Engineer: A phenylalanine sits amid the helices of the binding site on this Hyphomicrobiales endonuclease.

The target sequence is: MAEDYSPNLFSDAPVRRRRSAAIVDPLGYKIVSVRLRLAEFESFSEQLLTLGLTSNLALRIAVRRIAGFLEIDAYTRQDLQEITSSIGQIADALNDMSRIASRDGRVDIERFESHRQQFGQEFAALDALLRTILNVSRRRQDGRRLLQESER

The starting minibinder is: MKVDENFSDEEIDEVIKELKEEFEKLDPDEKVEVLDIIAPYIKTLIKLRKILKRAVEILEELQ

Folding the sequences together gives this model.
Amino acid sequence: MAEDYSPNLFSDAPVRRRRSAAIVDPLGYKIVSVRLRLAEFESFSEQLLTLGLTSNLALRIAVRRIAGFLEIDAYTRQDLQEITSSIGQIADALNDMSRIASRDGRVDIERFESHRQQFGQEFAALDALLRTILNVSRRRQDGRRLLQESER
Amino acid sequence: MKVDENFSDEEIDEVIKELKEEFEKLDPDEKVEVLDIIAPYIKTLIKLRKILKRAVEILEELQ
Repeated sequence: MAEDYSPNLFSDAPVRRRRSAAIVDPLGYKIVSVRLRLAEFESFSEQLLTLGLTSNLALRIAVRRIAGFLEIDAYTRQDLQEITSSIGQIADALNDMSRIASRDGRVDIERFESHRQQFGQEFAALDALLRTILNVSRRRQDGRRLLQESER
Repeated sequence: MKVDENFSDEEIDEVIKELKEEFEKLDPDEKVEVLDIIAPYIKTLIKLRKILKRAVEILEELQ
């Protein structure tokens, strides 16, 4: 394969699939219809309530786990969101201070340095989490390769 | 002006470069899956790098 990724990997364009645009979208979805016995559905629904999941999301997670795809749990996703929100708030504060400095020629240097340090700390936390996600994916890739090498 | 602590502009660029290199090592099907998960956070990193760079430039102009 000559190319390993989409040309828009680091752009503002949406990276998630398109559901409504075209039937032949290679990143699109397939719909699967299944029959469940009433007792199966009721037991599944009770588990969904305790887990806080919708049935669509839970089924997608189960299919992905069976297929061996990467999953991140809800706690990791929440941590990523909280770190990103904190970084966004710090960036907004720095942007506001920059706007005032450009207009008035004055900046609270101690406050600026405090926000810069907070930004660096949250950036390091985000970097560590993203590397963890990439490491889990590589370990699964390595495991698949080892299994293939052990075939007879 | 010395850039204190965890990340200078050059260190942030190096982190982004390293993350991109690790991403490019993934198989194509895993790239699509991982991209779906991490892309919003990568975009956040790039945006915040621009904001930090602009703020440092303004601070240096006021010195």

Analyst: That is target Phe123, which both binder helices touch. All structures and binding effects here are computed estimates, with no experimental test behind them.

Engineer: What does Ala55Met do in the binder's second helix?

Analyst: Predicted stability is about unchanged, so the start remains our reference. Methionine keeps alanine's contact with target Phe112 and reaches target Leu94, but the binder shifts and loses some packing elsewhere.

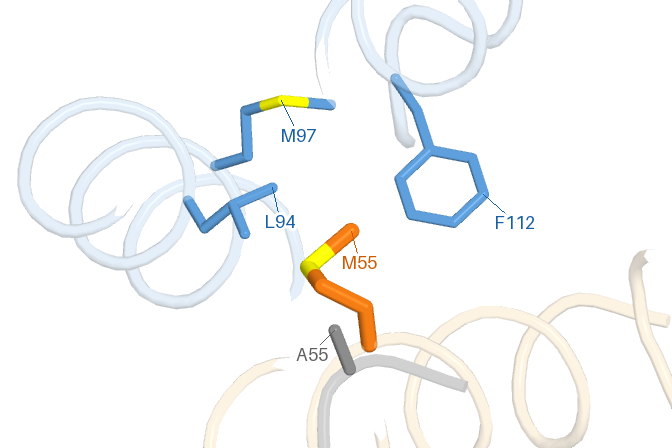
Ala55Met near target Leu94, Met97 and Phe112, with the old side chain gray, the new orange and target residues blue. Only one of the repeated predictions is pictured each time, with dashes for its possible hydrogen bonds; a bond that most other predictions lack is treated as absent in the text.

Engineer: And Glu18Lys with Leu26Glu?

Analyst: The pair is predicted to destabilize the complex. In the reference, first-helix Glu18 pairs with target Arg131, and loop residue Leu26 rests against target Ser137 and Arg138. Lysine may repel the arginine, but the mutant cannot be placed reliably.

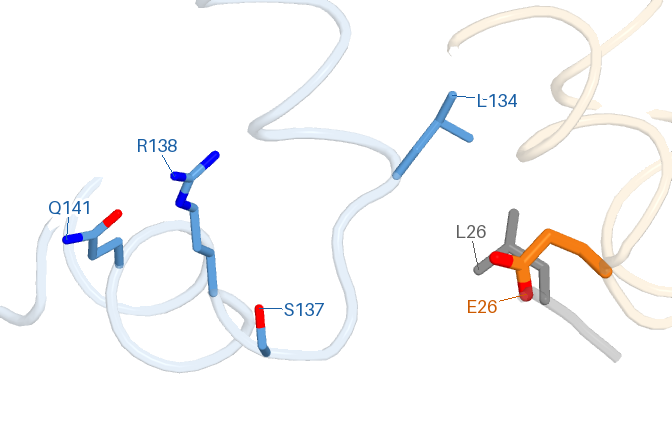
Leu26Glu near target Ser137 and Arg138.

Engineer: What about Val32Lys in the second helix?

Analyst: It is predicted to stabilize the complex and becomes the reference. Neither side chain touches the target steadily. Binder Glu30 gains a salt bridge to target Arg140, so the benefit may be indirect.

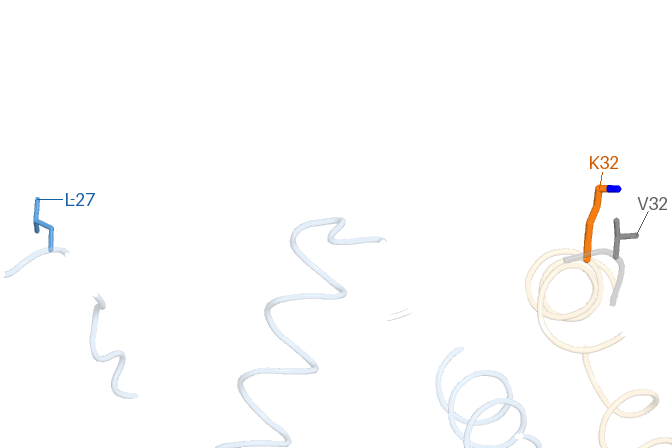
Val32Lys with target Leu27.

Engineer: How do Phe7Met and Ile37Leu fare?

Analyst: They are predicted to destabilize the complex greatly. Phe7, in the binder's opening loop, lies against target Phe123 and Ala124, while Ile37 grazes target Ile133. Losing the ring may matter, though no dependable model shows it.

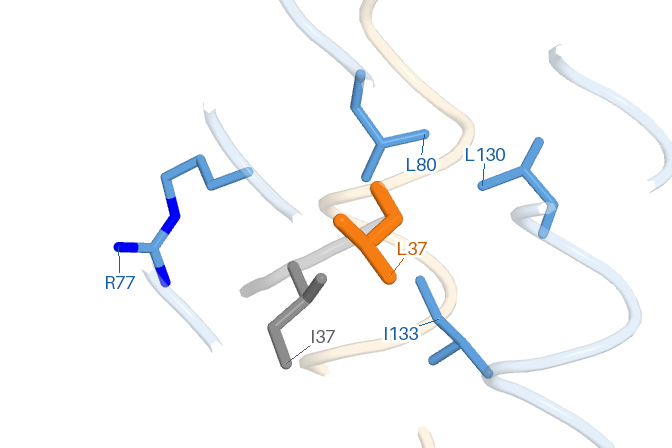
Ile37Leu near target Leu80 and Ile133.

Engineer: Asn6Glu together with Val15Ile?

Analyst: Destabilization is predicted. Binder Asn6 brushes target Arg116 and Gln117, and first-helix Val15 meets target Phe123 and Asp127. Isoleucine might crowd that spot, but the new contacts are uncertain.

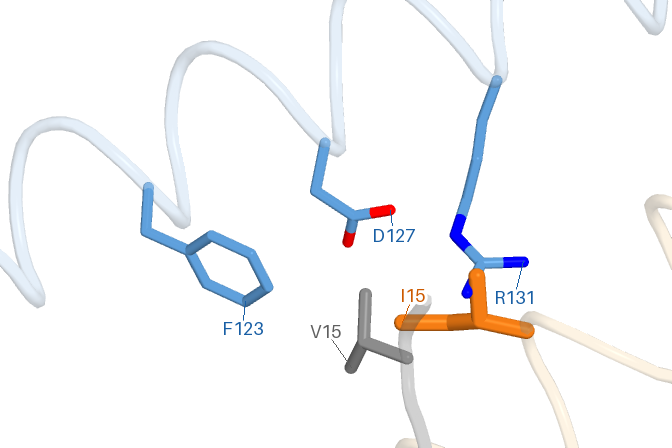
Val15Ile near target Phe123 and Asp127.

Engineer: What of Ala55Leu and Leu62Asn, near the binder's C terminus?

Analyst: That mutant is predicted to destabilize the complex sharply, and its placement is unclear. Ala55 touches target Phe112, and Leu62 covers target Gly105. A branched leucine may fit poorly, or polar asparagine may sacrifice packing.

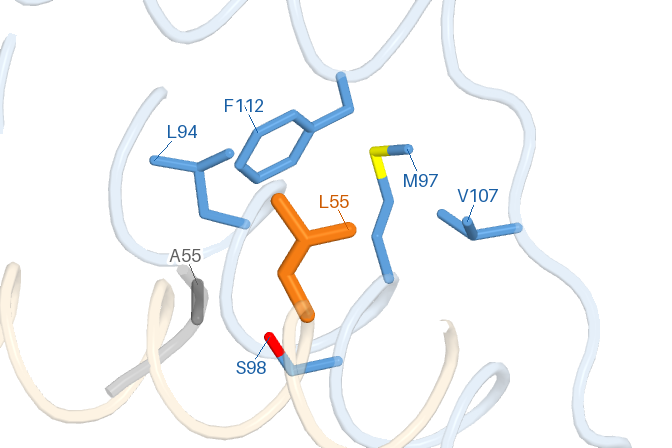
Ala55Leu near target Leu94 and Phe112.

Engineer: And Leu26Tyr with Ile42Val?

Analyst: A large destabilization is predicted, with no trustworthy arrangement. Tyrosine may be too bulky for leucine's place against target Ser137 and Arg138, while valine shortens a second-helix side chain that only just reaches target Leu130.

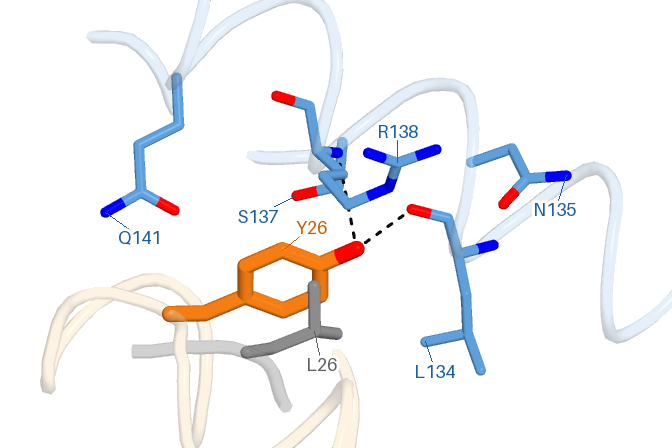
Leu26Tyr near target Ser137 and Arg138.

Engineer: How about Ile12Met and Glu18Gln in the first helix?

Analyst: Together they are predicted to destabilize the complex severely. Ile12 nestles against target Phe119 and Phe123, and Glu18 pairs with target Arg131. Added flexibility and lost charge could each hurt, but the mutant's geometry is unresolved.

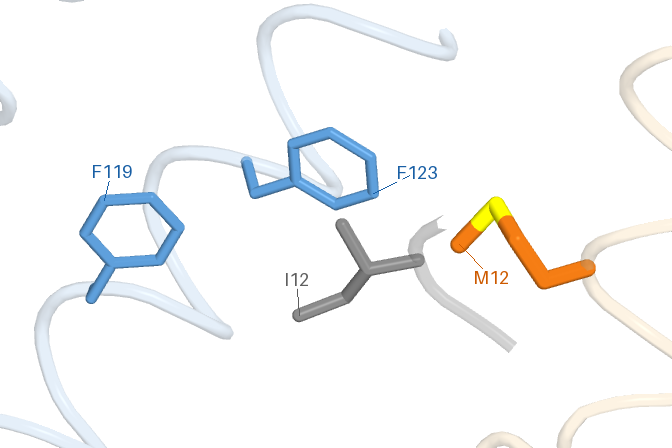
Ile12Met near target Phe119 and Phe123.

Engineer: What happens with Phe7Tyr and Leu59Val?

Analyst: They are predicted to stabilize the complex greatly, and both enter the reference. Tyr7 retains the packing against target Phe123 and Ala124, adding a hydrogen bond to target Asp127 and a backbone one to target Gly120. Val59 keeps target Val107 and Phe112 but loses Ile109, while binder Ala55 and Val56 gain contacts. The hydroxyl and a closer-fitting helix could both contribute.

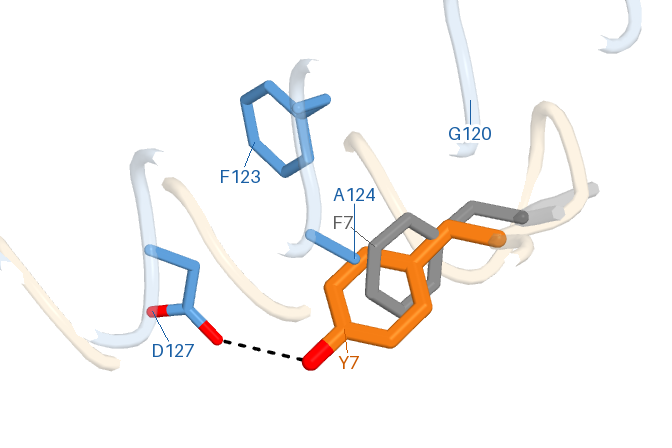
Phe7Tyr near target Gly120, Phe123, Ala124 and Asp127.

Engineer: Val15Pro with Leu19Ala?

Analyst: This pair is predicted to destabilize the complex heavily, leaving no credible bound structure. Proline probably disrupts the first helix where valine meets target Phe123 and Asp127, and alanine lacks leucine's reach toward target Leu130.

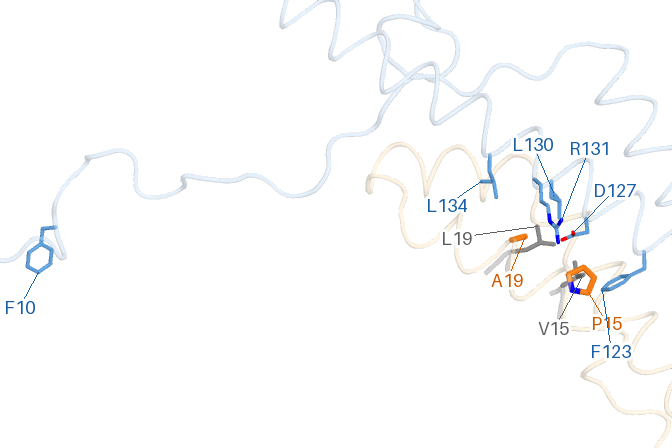
Val15Pro and Leu19Ala near target Phe123, Asp127 and Leu130.

Engineer: And Val15Ala with Pro28Glu?

Analyst: Stabilization is predicted, and both carry forward. Ala15 only skims target Phe123 and Asp127, where valine sits snugly, and neither residue at binder position 28 makes a lasting contact. Binder Asp27 gains a salt bridge to target Arg144. Alanine suits helices better than valine, isoleucine or proline, which may help, though neither mutation is isolated.

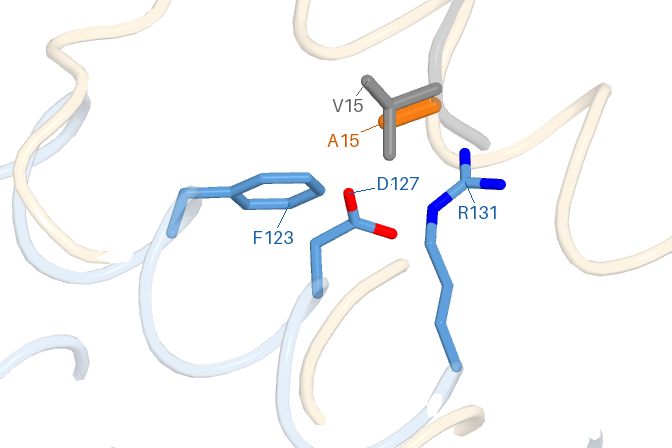
Val15Ala near target Phe123, Asp127 and Arg131.

Engineer: What do Glu33Lys and Tyr41Phe do in the second helix?

Analyst: They are predicted to destabilize the complex strongly. Glu33 hydrogen-bonds to the backbone of target Leu70, and Tyr41 leans on target Leu80 and Thr84. Reversing the charge or removing the hydroxyl could be responsible; the new contacts are unknown.

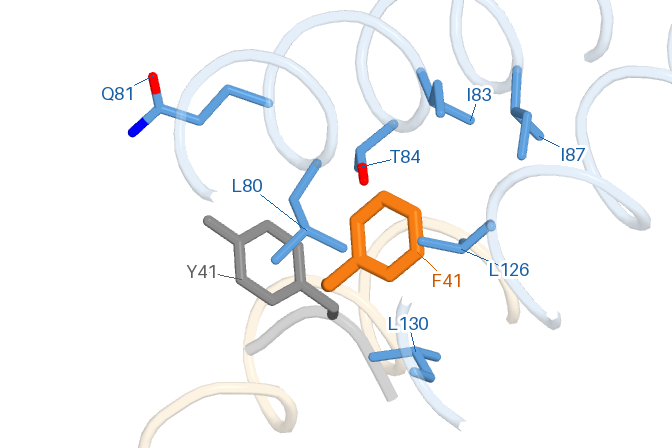
Tyr41Phe near target Leu80, Gln81 and Thr84.

Engineer: Leu26Met plus Val34Thr?

Analyst: The prediction is a major destabilization. Leu26 touches target Ser137 and Arg138, and Val34 touches target Leu70, but the binder moves and neither replacement holds a contact. This stretch seems to prefer branched, nonpolar side chains.

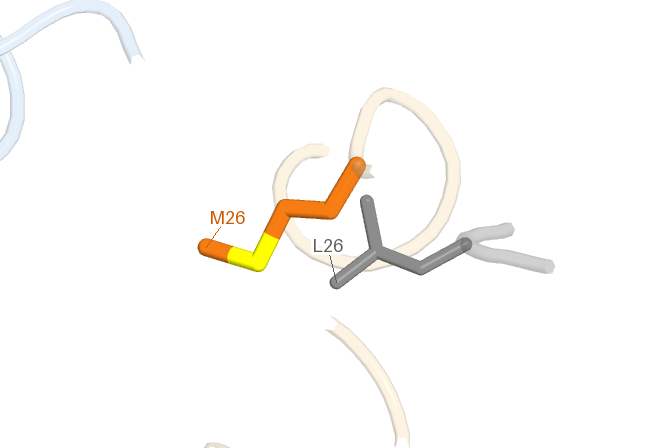
Leu26Met, with the old binder overlaid on the new pose.

Engineer: What about Arg49Ala alone?

Analyst: It is predicted to be roughly neutral, so the reference stands. Arginine hardly reaches target Phe119, and alanine is similarly marginal beside target Phe119 and Phe123, suggesting little to lose here.

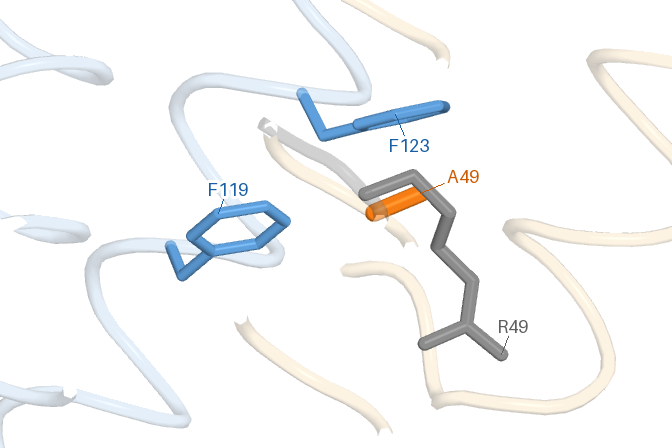
Arg49Ala near target Phe119 and Phe123.

Engineer: And Leu45Gly with Ala55Met?

Analyst: This mutant is predicted to stabilize the complex and takes over as the reference. Glycine gives up most of leucine's packing against target Phe123 and Leu126. Methionine keeps target Leu94 and Phe112 and adds target Met97, Ser98 and Val107. Since Ala55Met alone is neutral in the starting design, any benefit may depend on Gly45 or the intervening mutations.

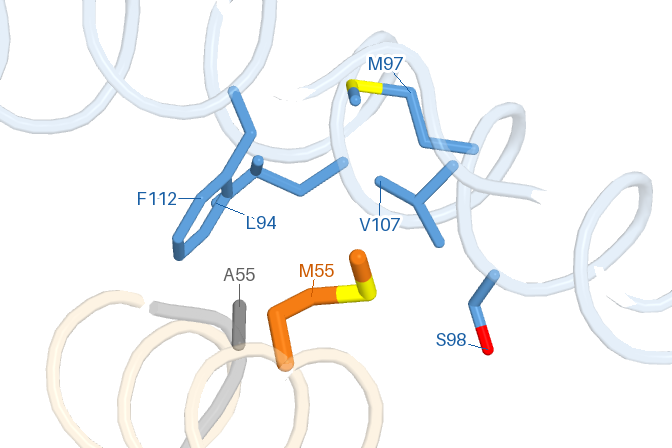
Ala55Met near target Leu94, Met97, Ser98, Val107 and Phe112.

Engineer: How do Ile12Tyr and Glu30Thr compare?

Analyst: They are predicted to destabilize the complex greatly. Glu30 hydrogen-bonds to target Ser137 and pairs with target Arg140 and Arg144, whereas threonine merely brushes target Ile100 in a displaced binder. Tyr12 keeps target Phe119 but loses Phe123. Lost charge and extra bulk are both plausible causes.

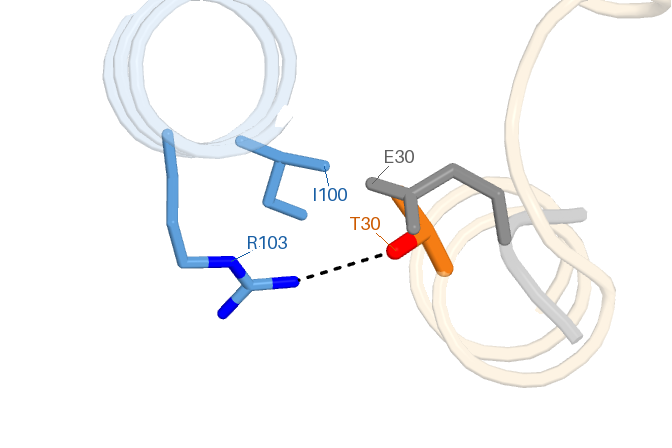
Glu30Thr with target Ile100 and Arg103.

Engineer: Thr44Val with Arg49Phe?

Analyst: Predicted stability hardly moves, and neither is kept. Valine retains threonine's contact with target Thr84 but loses target Ile87, while phenylalanine simply replaces arginine against target Phe119.

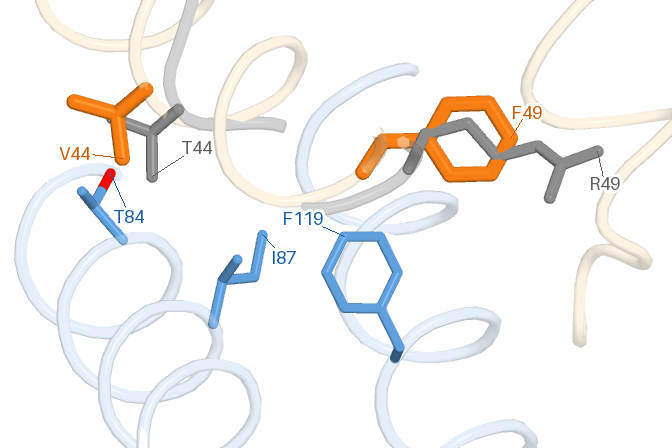
Thr44Val and Arg49Phe near target Thr84, Ile87 and Phe119.

Engineer: And Lys20Tyr with Leu52Asp?

Analyst: These are predicted to destabilize the complex. Tyr20 finds target Leu9, where lysine has no steady partner. Asp52 gains a salt bridge to target Arg116 but loses leucine's contacts with target Leu94 and Phe112, probably a poor trade in such a hydrophobic patch.

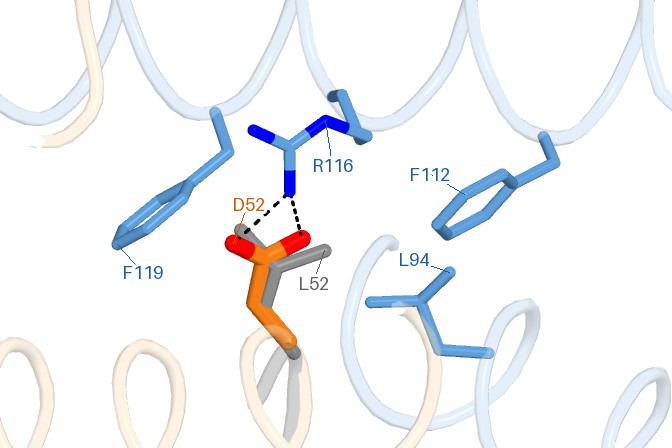
Leu52Asp near target Leu94, Phe112, Arg116 and Phe119.

Engineer: Which design comes out best?

Analyst: The one carrying Phe7Tyr, Val15Ala, Pro28Glu, Val32Lys, Leu45Gly, Ala55Met and Leu59Val, whose complex is predicted to be far more stable than the starting one.

Its sequence is: MKVDENYSDEEIDEAIKELKEEFEKLDEDEKKEVLDIIAPYIKTGIKLRKILKRMVEIVEELQ

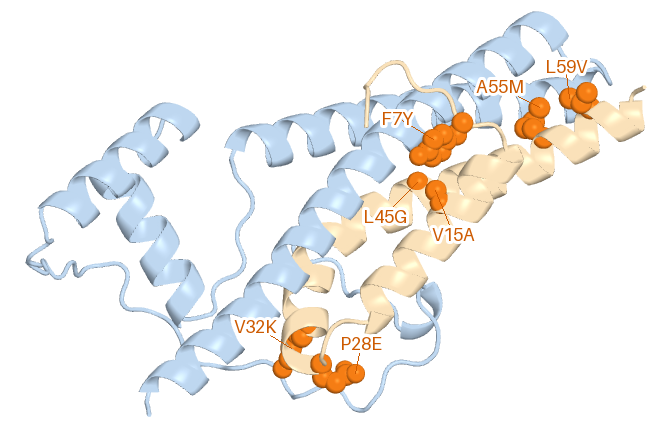
The final complex, with the target pale blue, the binder pale orange and mutated side chains as orange spheres.

Engineer: So what does this target want from a binder?

Analyst: The predictions favor hydrophobic packing supported by well-placed acids. Around target Phe123, they favor binder Ile12 and a hydrogen-bonding aromatic at position 7. Binder Leu48, Leu52, Met55 and Val59 supply nonpolar cover for the patch around target Leu94, Phe112 and Phe119, while binder Leu19, Leu26 and Val34 pack toward the other end. Acids at binder positions 18, 22, 27, 30 and 33 meet target arginines. Small residues are accommodated at binder positions 15 and 45, and position 49 is tolerant.

Although paired mutations blur individual blame, the predictions argue against removing or reversing the charge on binder Glu18, Glu30 or Glu33, replacing Leu26 or Ile12, putting proline within the first helix, and placing polar side chains at positions 34, 52 or 62.